The target is a DUF5666 domain-containing protein from Nitrospirota, possibly a single domain of it, and the binder is a nanobody of 117 residues.

Target sequence: MVSRLLLLTCFLISTTASAQDGGRHVLGTVTAIDEKHIEVRTPKGAAVSVKLTKQARFKDKDNPRSTEPPAVGDRVIIEATKENKILIAREVHYSSAAKKALLAAP

Starting nanobody: EVQLVESGGGLVQPGGSLRLSCVGSGRGFSSASAGWYRQAPGQEPEFLARITVGGYPFYADSVKGRFTISRDLAKSTVYLQMDYLKPEDTAVYYCNAVNRAAGINAWGQGTQVTVSS

Backbone model:
Amino acid sequence: MVSRLLLLTCFLISTTASAQDGGRHVLGTVTAIDEKHIEVRTPKGAAVSVKLTKQARFKDKDNPRSTEPPAVGDRVIIEATKENKILIAREVHYSSAAKKALLAAP
Amino acid sequence: EVQLVESGGGLVQPGGSLRLSCVGSGRGFSSASAGWYRQAPGQEPEFLARITVGGYPFYADSVKGRFTISRDLAKSTVYLQMDYLKPEDTAVYYCNAVNRAAGINAWGQGTQVTVSS
Repeated sequence: MVSRLLLLTCFLISTTASAQDGGRHVLGTVTAIDEKHIEVRTPKGAAVSVKLTKQARFKDKDNPRSTEPPAVGDRVIIEATKENKILIAREVHYSSAAKKALLAAP
Repeated sequence: EVQLVESGGGLVQPGGSLRLSCVGSGRGFSSASAGWYRQAPGQEPEFLARITVGGYPFYADSVKGRFTISRDLAKSTVYLQMDYLKPEDTAVYYCNAVNRAAGINAWGQGTQVTVSS
């Protein structure tokens, strides 16, 4: 007589849907940045204002640990949400490669 | 074309204060954001603060609450007020001015800050 052992493996299927919150990407060149807004000019020439809050994060591709904001004239990709017809930045991505090269050595 | 000269570095005791100055000259300084960085021997450069043309400051978390950046456009000068200084603040401090739309990315020669008993 052959005894069969049934091993019940419980699969925990984590079905966390990605947040689909109406996120926007704004591509452009920075024309101004201050406490409350980052202003960009899109490739088509439109001016877009995106609200900055203290939750906004600045991500420099060439210095991943830096929290430095982009400069005027930097090209950016802004990940934003739209709330009450206002774009709110979550992350601002840019590259500072030309800036870093000048600081590298005395 | 933009030139920057830092000053105000020196020796200070722990808990003390120091104010750095960065005098800018040349066309376009008034249209550039200005920032401060520091570098200790054997360390990577560290971003400290940046002030926009409109006068709004951004700070690194490591110095928030102790350092204050400001600028006086009439004097073509950017300041870094450093309070509650610690030995780990010892570094060469550099001023930077940037406006990439105008082709501006200028650095000063640096000023030494030493915090020691």

The site is built largely from loops and strands. It offers nonpolar surface at I33, F58, P69, A71 and V72, acidic side chains at D34, E35, E68 and D74, and a further patch around K99 and L103. The nanobody meets it with CDR2, CDR3 and several framework residues. Numbering runs sequentially along each chain and follows no antibody scheme.

All structures and binding outcomes here are computed, and none has been measured. Each step mutates the running best, initially the starting nanobody, and is judged against it.

Step 1 introduces Y56I/F58E/N99D. In CDR2, binder Y56 rests against target D34 and E35, and binder F58 against target I33, F58 and P69. In CDR3, N99 grazes target V72. The prediction is a far worse binder. No reliable complex emerges, so the new contacts are unknown. Placing a carboxylate on a nonpolar patch is a plausible cost, but the three mutations cannot be separated.

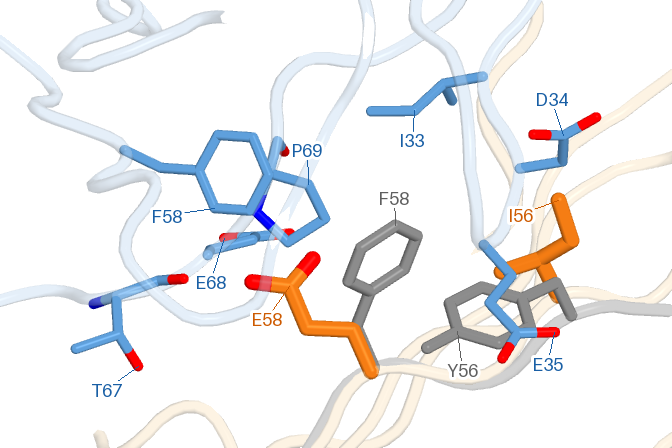
F58E and Y56I overlaid on the earlier pose near target I33, D34, E35, F58 and P69, with old side chains gray, new ones orange and target residues blue. Each close-up shows one of several predicted models, with close polar atoms joined by dashes; a bond that most other predictions lack is treated as absent in the text.

Step 2 makes F58H/A101P, changing the same binder phenylalanine along with a CDR3 alanine that lightly touches target V72 and G73. Predicted affinity falls far below that of the running best, and the nanobody has no dependable placement. Histidine is more polar than phenylalanine, while proline restricts the backbone and removes its NH, so either could be responsible.

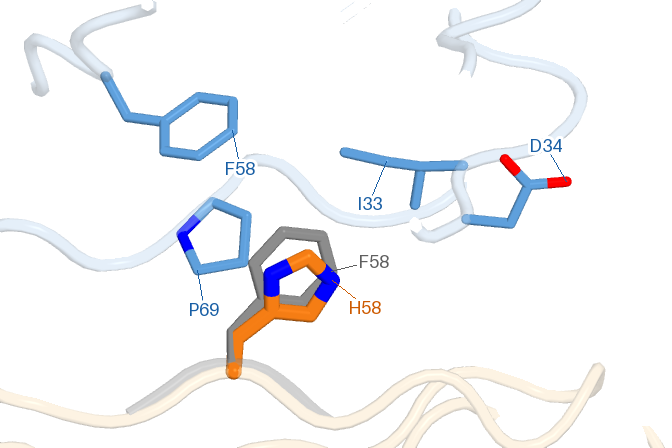
F58H overlaid on the earlier pose, beside target I33, D34, F58 and P69.

Step 3 combines R50Y/Y56R/N99Q. Binder R50 forms a salt bridge with target E68, Y56 lies on target D34 and E35, and N99 brushes target V72. The model says the combination greatly weakens the interface, and it settles on no clear arrangement. Arginine at 56 might seem suited to its acidic neighbors, but any gain is probably outweighed by losing the ring there or the salt bridge from position 50.

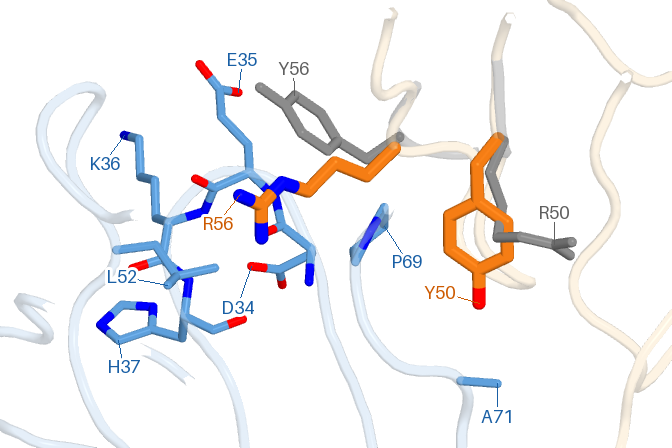
R50Y and Y56R overlaid on the earlier pose, with target D34, E35, P69 and A71.

Step 4 tests Y56V alone, replacing the ring that covers target D34 and E35. The expected result is a much poorer binder, with no trustworthy bound structure. This time the loss belongs to one position. A short, branched valine probably cannot reach across the loop surface that tyrosine covers.

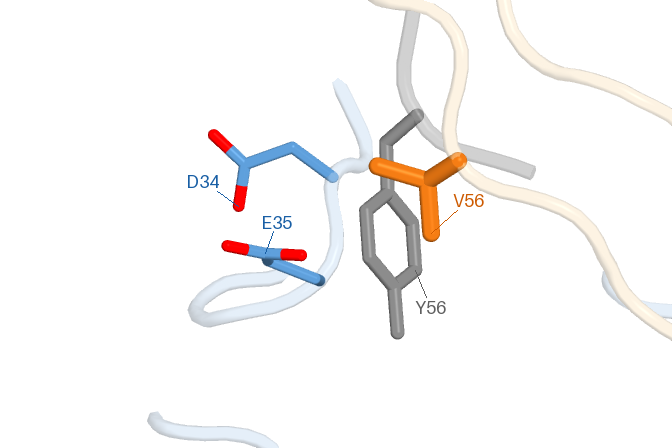
Y56V beside target D34 and E35.

Step 5 makes R100L/N105L in CDR3. Binder R100 hydrogen-bonds to target V72 backbone to backbone, lies against G73 and forms a salt bridge with D74, although its charge sits near that of target K99. Binder N105 skims target A98, K99 and L102. Computed affinity drops sharply, and the binding geometry becomes uncertain. Leucine offers D74 no polar partner, which may matter, though N105L could contribute too.

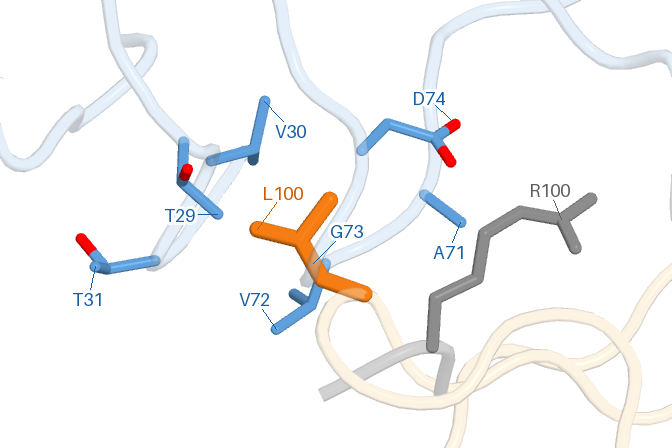
R100L overlaid on the earlier pose, near target V72, G73 and D74.

Step 6 tests A101T, at the alanine that just reaches target V72 and G73. According to the model, it strengthens the interface, and the variant becomes the running best. Threonine keeps those light contacts and also brushes target V30. Its extra bulk may fill a little space, but such faint contacts do not fully explain the gain.

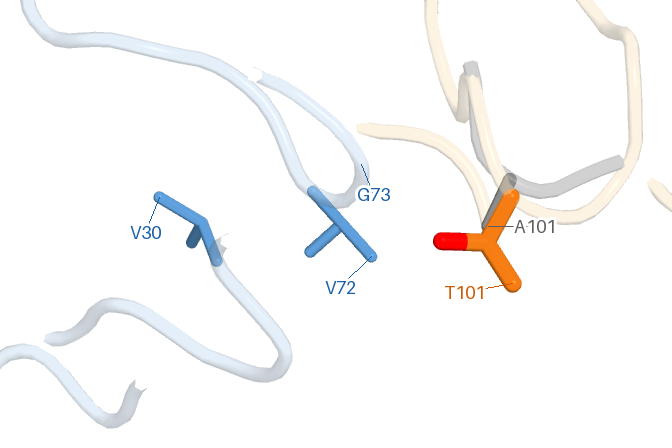
A101T with target V30, V72 and G73.

Step 7 tests T52N, at a CDR2 threonine that sits against target I33. A far worse binder is predicted, and no convincing complex is found. Asparagine lacks the methyl group and beta branch of threonine, so it may fit less well against I33 in this particular design.

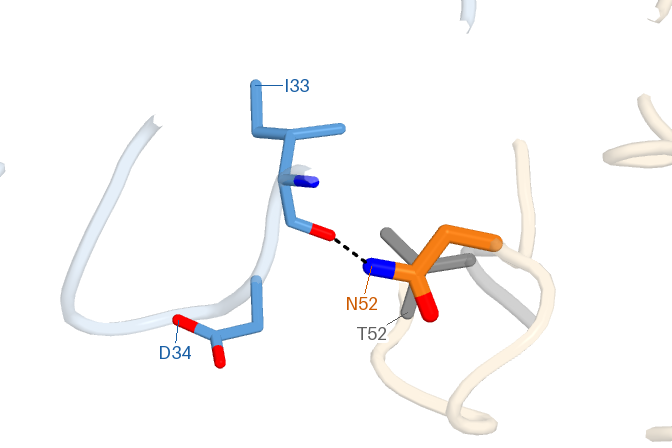
T52N beside target I33 and D34.

Step 8 combines S33D/T101A/I104L. Binder S33, in CDR1, grazes target A71, T101 grazes target V30, V72 and G73, and I104 has no persistent target contact. Predicted affinity improves over the running best, and all three mutations are carried forward, returning position 101 to alanine.

Binder D33 now presses against target A71 and V72 and hydrogen-bonds to the V72 backbone. Binder A101 lies on target G73 with a hydrogen bond between their backbones, while L104 stays out of steady contact. Binder R50 gains packing against target E68 and A71 and a hydrogen bond to the P69 backbone, although binder F47, F58 and V98 each lose some packing. Aspartate may help seat the nanobody on this loop, but its effect is not isolated.

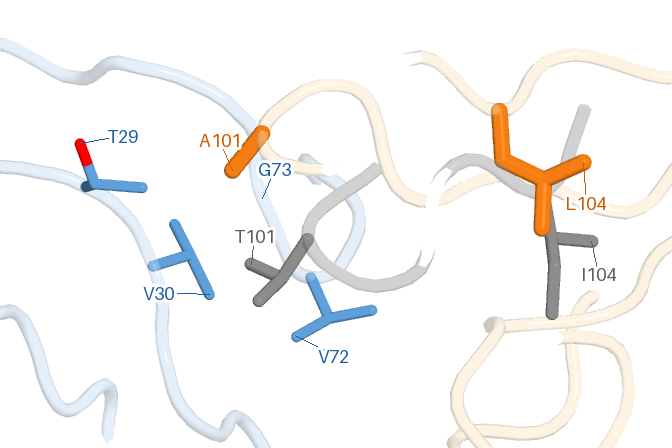
T101A and I104L, with target T29, V30, V72 and G73.

Step 9 makes N105T, at a residue that now only brushes target L102. The model says it weakens the interface, so N105 stays. Threonine makes no lasting target contact, while binder R100 gains packing against target D74. These small differences leave the loss largely unexplained.

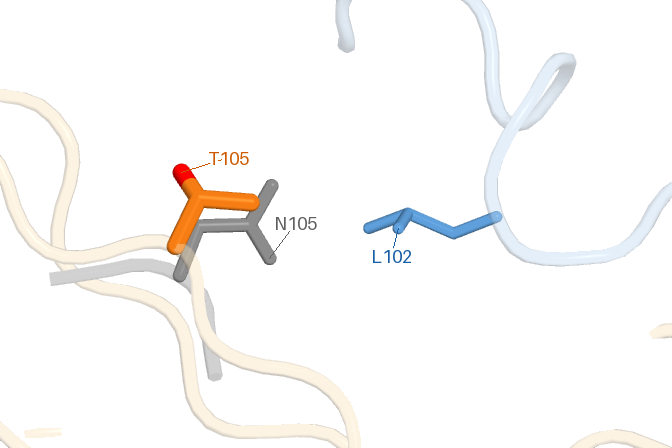
N105T near target L102.

Step 10 tests R50L. The binder arginine pairs with the charge of target E68, lies against E68 and A71, and hydrogen-bonds to the P69 backbone. The prediction is a much weaker binder that cannot be placed reliably. Leucine supplies neither the charge nor the hydrogen-bond donors, which suggests that nonpolar bulk alone is insufficient here.

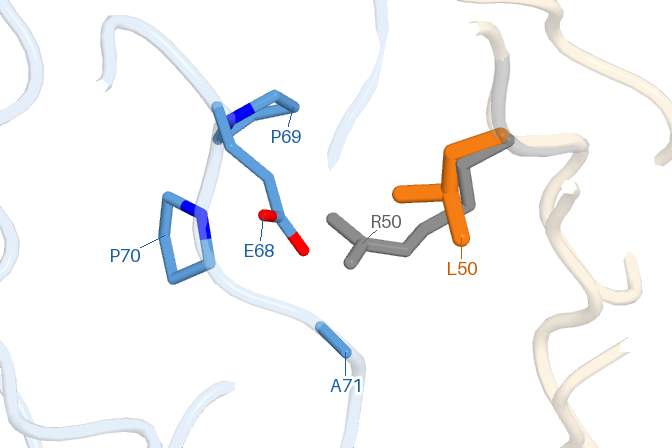
R50L overlaid on the earlier pose, with target E68, P69, P70 and A71.

Step 11 applies T52N to the design that now carries D33 and L104, where T52 only grazes target I33. Expected affinity is greatly diminished relative to the running best. Binder N52 does hydrogen-bond to the target I33 backbone, V98 regains contact with target A71, and R100 recovers its backbone bond to target V72. However, binder D33 loses its packing against target A71, and A101 loses both its packing and its backbone bond with target G73. The new bond seems to come at the expense of the fit elsewhere.

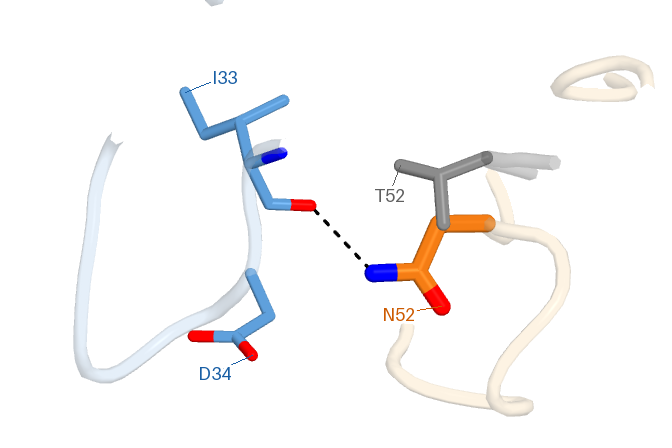
T52N with target I33 and D34.

Step 12 makes D33I/T52V. Binder D33 lies against target A71 and V72 and bonds to the V72 backbone, while T52 skims target I33. In the model, the pair severely weakens the interface and leaves no well-defined complex. Neither new side chain can hydrogen-bond, and losing the bond from D33 is a likely cost, although valine may share the blame.

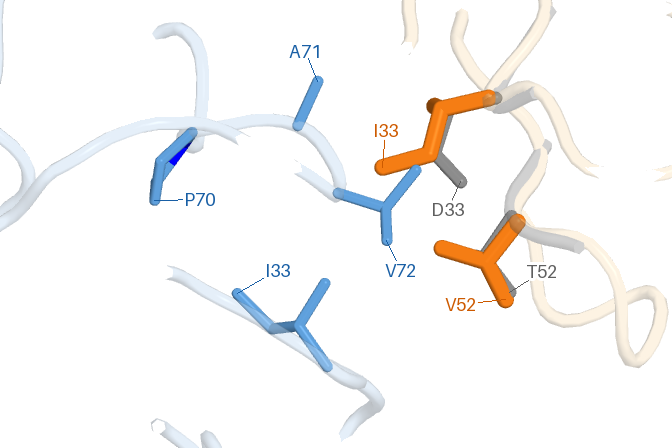
D33I and T52V overlaid on the earlier pose, near target I33, A71 and V72.

Step 13 combines D33N/V53P/N99I. All three binder residues meet target V72: D33 bonds to its backbone, V53 brushes it and N99 rests against it. A far poorer binder is expected, with no credible placement. Removing the charge at 33, constraining CDR2 with proline or adding a branched side chain at 99 could each disturb the fit around V72.

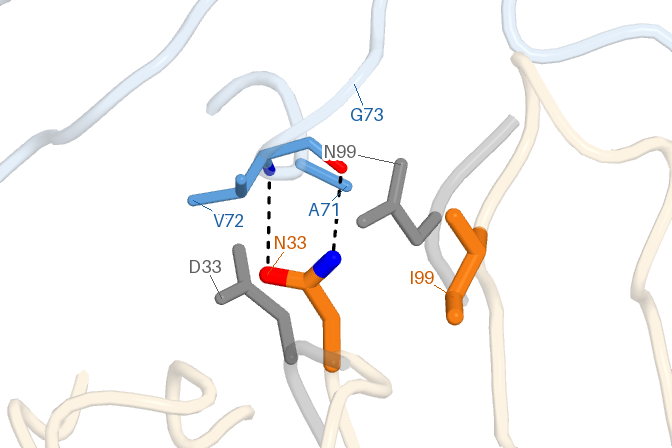
D33N and N99I beside target A71, V72 and G73.

Step 14 makes R50K/R100G. Binder R50 engages target E68, A71 and the P69 backbone, and R100 forms its salt bridge with target D74 close to target K99. Modelled affinity falls steeply, and the complex is too uncertain to inspect. Lysine keeps the charge but lacks the flat array of donors in arginine, while glycine removes a side chain and may loosen CDR3. Either could account for the loss.

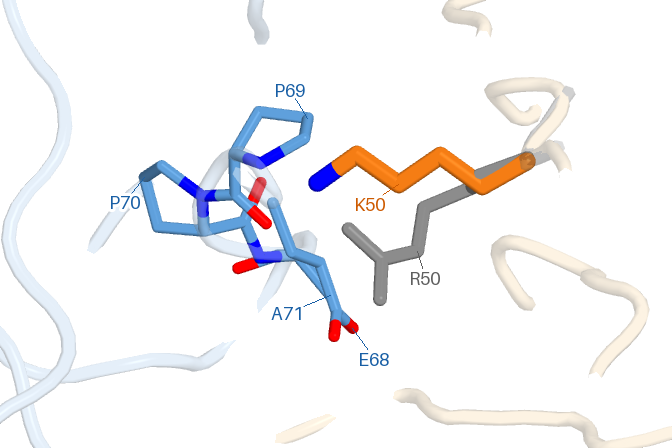
R50K overlaid on the earlier pose, beside target E68, P69, P70 and A71.

Step 15 makes Y56T/A101L. Binder Y56 covers target D34 and E35, and A101 sits on target G73, bonded backbone to backbone. The model says the interface is greatly weakened and offers no firm binding mode. Threonine resembles valine in shape, so the explanation proposed for Y56V may apply again. Leucine might also crowd G73.

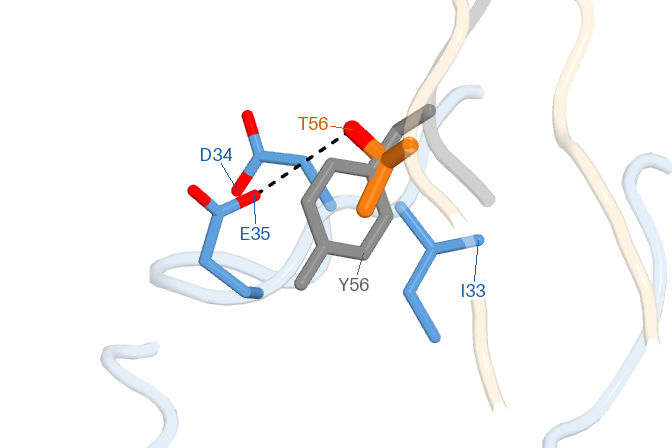
Y56T with target I33, D34 and E35.

Step 16 pairs T52N/R100S. Binder T52 lightly touches target I33, and R100 pairs with target D74 while lying near the like charge of target K99. Predicted affinity rises above that of the running best, and both mutations are kept.

The nanobody shifts on the target. Binder N52 hydrogen-bonds to the target I33 backbone, and S100 bonds backbone to backbone with target V72, rests on G73 and hydrogen-bonds to D74. Binder R50 adds a bond to the target P70 backbone, and binder F58 gains contact with target E35 and F58, while binder Y37, P45 and Y56 give up some packing. This variant differs from that of step 11 only by R100S, so serine makes the difference when N52 is present. It plausibly keeps a polar link to D74, relieves repulsion from K99 and permits a pose that accommodates asparagine. R100S without N52 is untested.

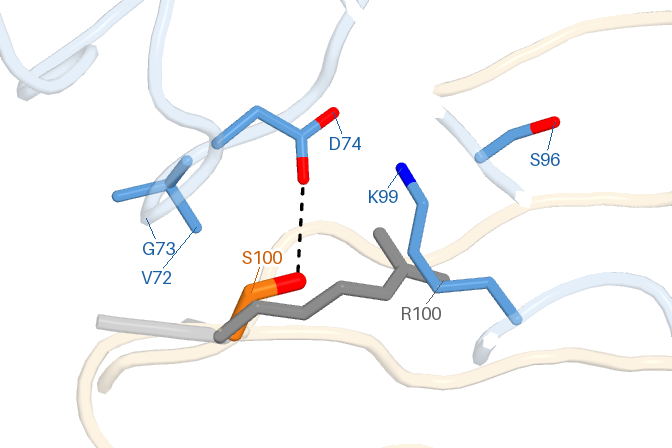
R100S among target V72, G73, D74 and K99.

Step 17 tests P57T, at a CDR2 proline that only skims target D34 and E35. The computed result is a far worse binder. Threonine makes no steady contact, and target E35 loses its hydrogen bond from the binder Y59 backbone and its salt bridge with binder K64. Binder F58 trades target F58 for I33, and binder Y37 and P45 gain packing on target K100 and L103, respectively. Proline probably acts indirectly, by holding its neighbors in position.

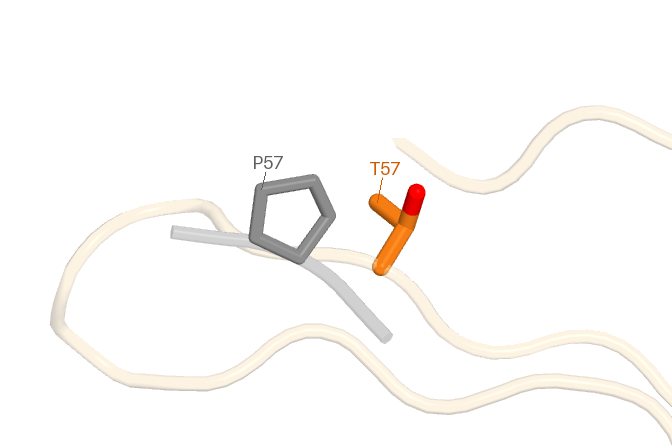
P57T, with no target residue near enough to be drawn.

Step 18 makes Y56H/F58L. Binder Y56 lies on target D34, and binder F58 spans target D34, E35, F58 and P69. The model says these mutations weaken the interface drastically, and no reliable complex remains. Both replacements are smaller and probably cover the surface less well, although their separate effects are unknown.

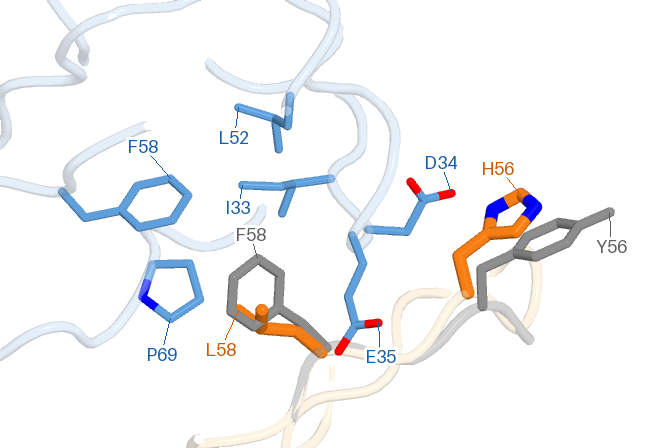
F58L and Y56H overlaid on the earlier pose, near target D34, E35, F58 and P69.

The best design overall is the one from step 16. It carries S33D/T52N/R100S/I104L relative to the start and is predicted to bind far better, with a confidently modelled interface.

Final nanobody: EVQLVESGGGLVQPGGSLRLSCVGSGRGFSSADAGWYRQAPGQEPEFLARINVGGYPFYADSVKGRFTISRDLAKSTVYLQMDYLKPEDTAVYYCNAVNSAAGLNAWGQGTQVTVSS

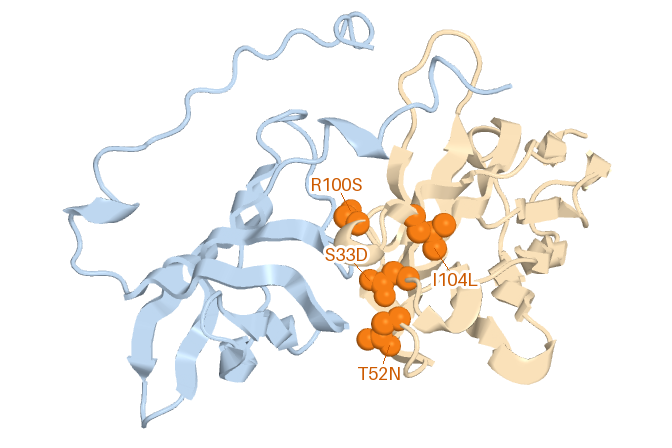
The whole final complex, with the target pale blue, the binder pale orange and side chains that differ from the start as orange spheres.

The predictions favor a binder that follows target residues E68 to D74 with polar groups, many of them bonding to backbone. Arginine at binder position 50 serves target E68 and the P69 and P70 backbones, supported by framework Y37 and F47. The preferred design also has aspartate at 33 and asparagine at 99 against target V72, and a small residue at 101 beside target G73. Serine at 100 meets target D74 without bringing positive charge near target K99. Asparagine at 52, which reaches the target I33 backbone, is favored only alongside that serine.

Along the target loop containing D34 and E35, the predictions favor keeping the aromatic rings of binder Y56 and F58, with proline between them and with Y59 and K64 in reach of E35. They also prefer asparagine to threonine at binder 105, which ends up against target K99. They disfavor short branched residues at 56, leucine at 50, threonine at 57, and combinations that strip the polar side chain from 33 or 100.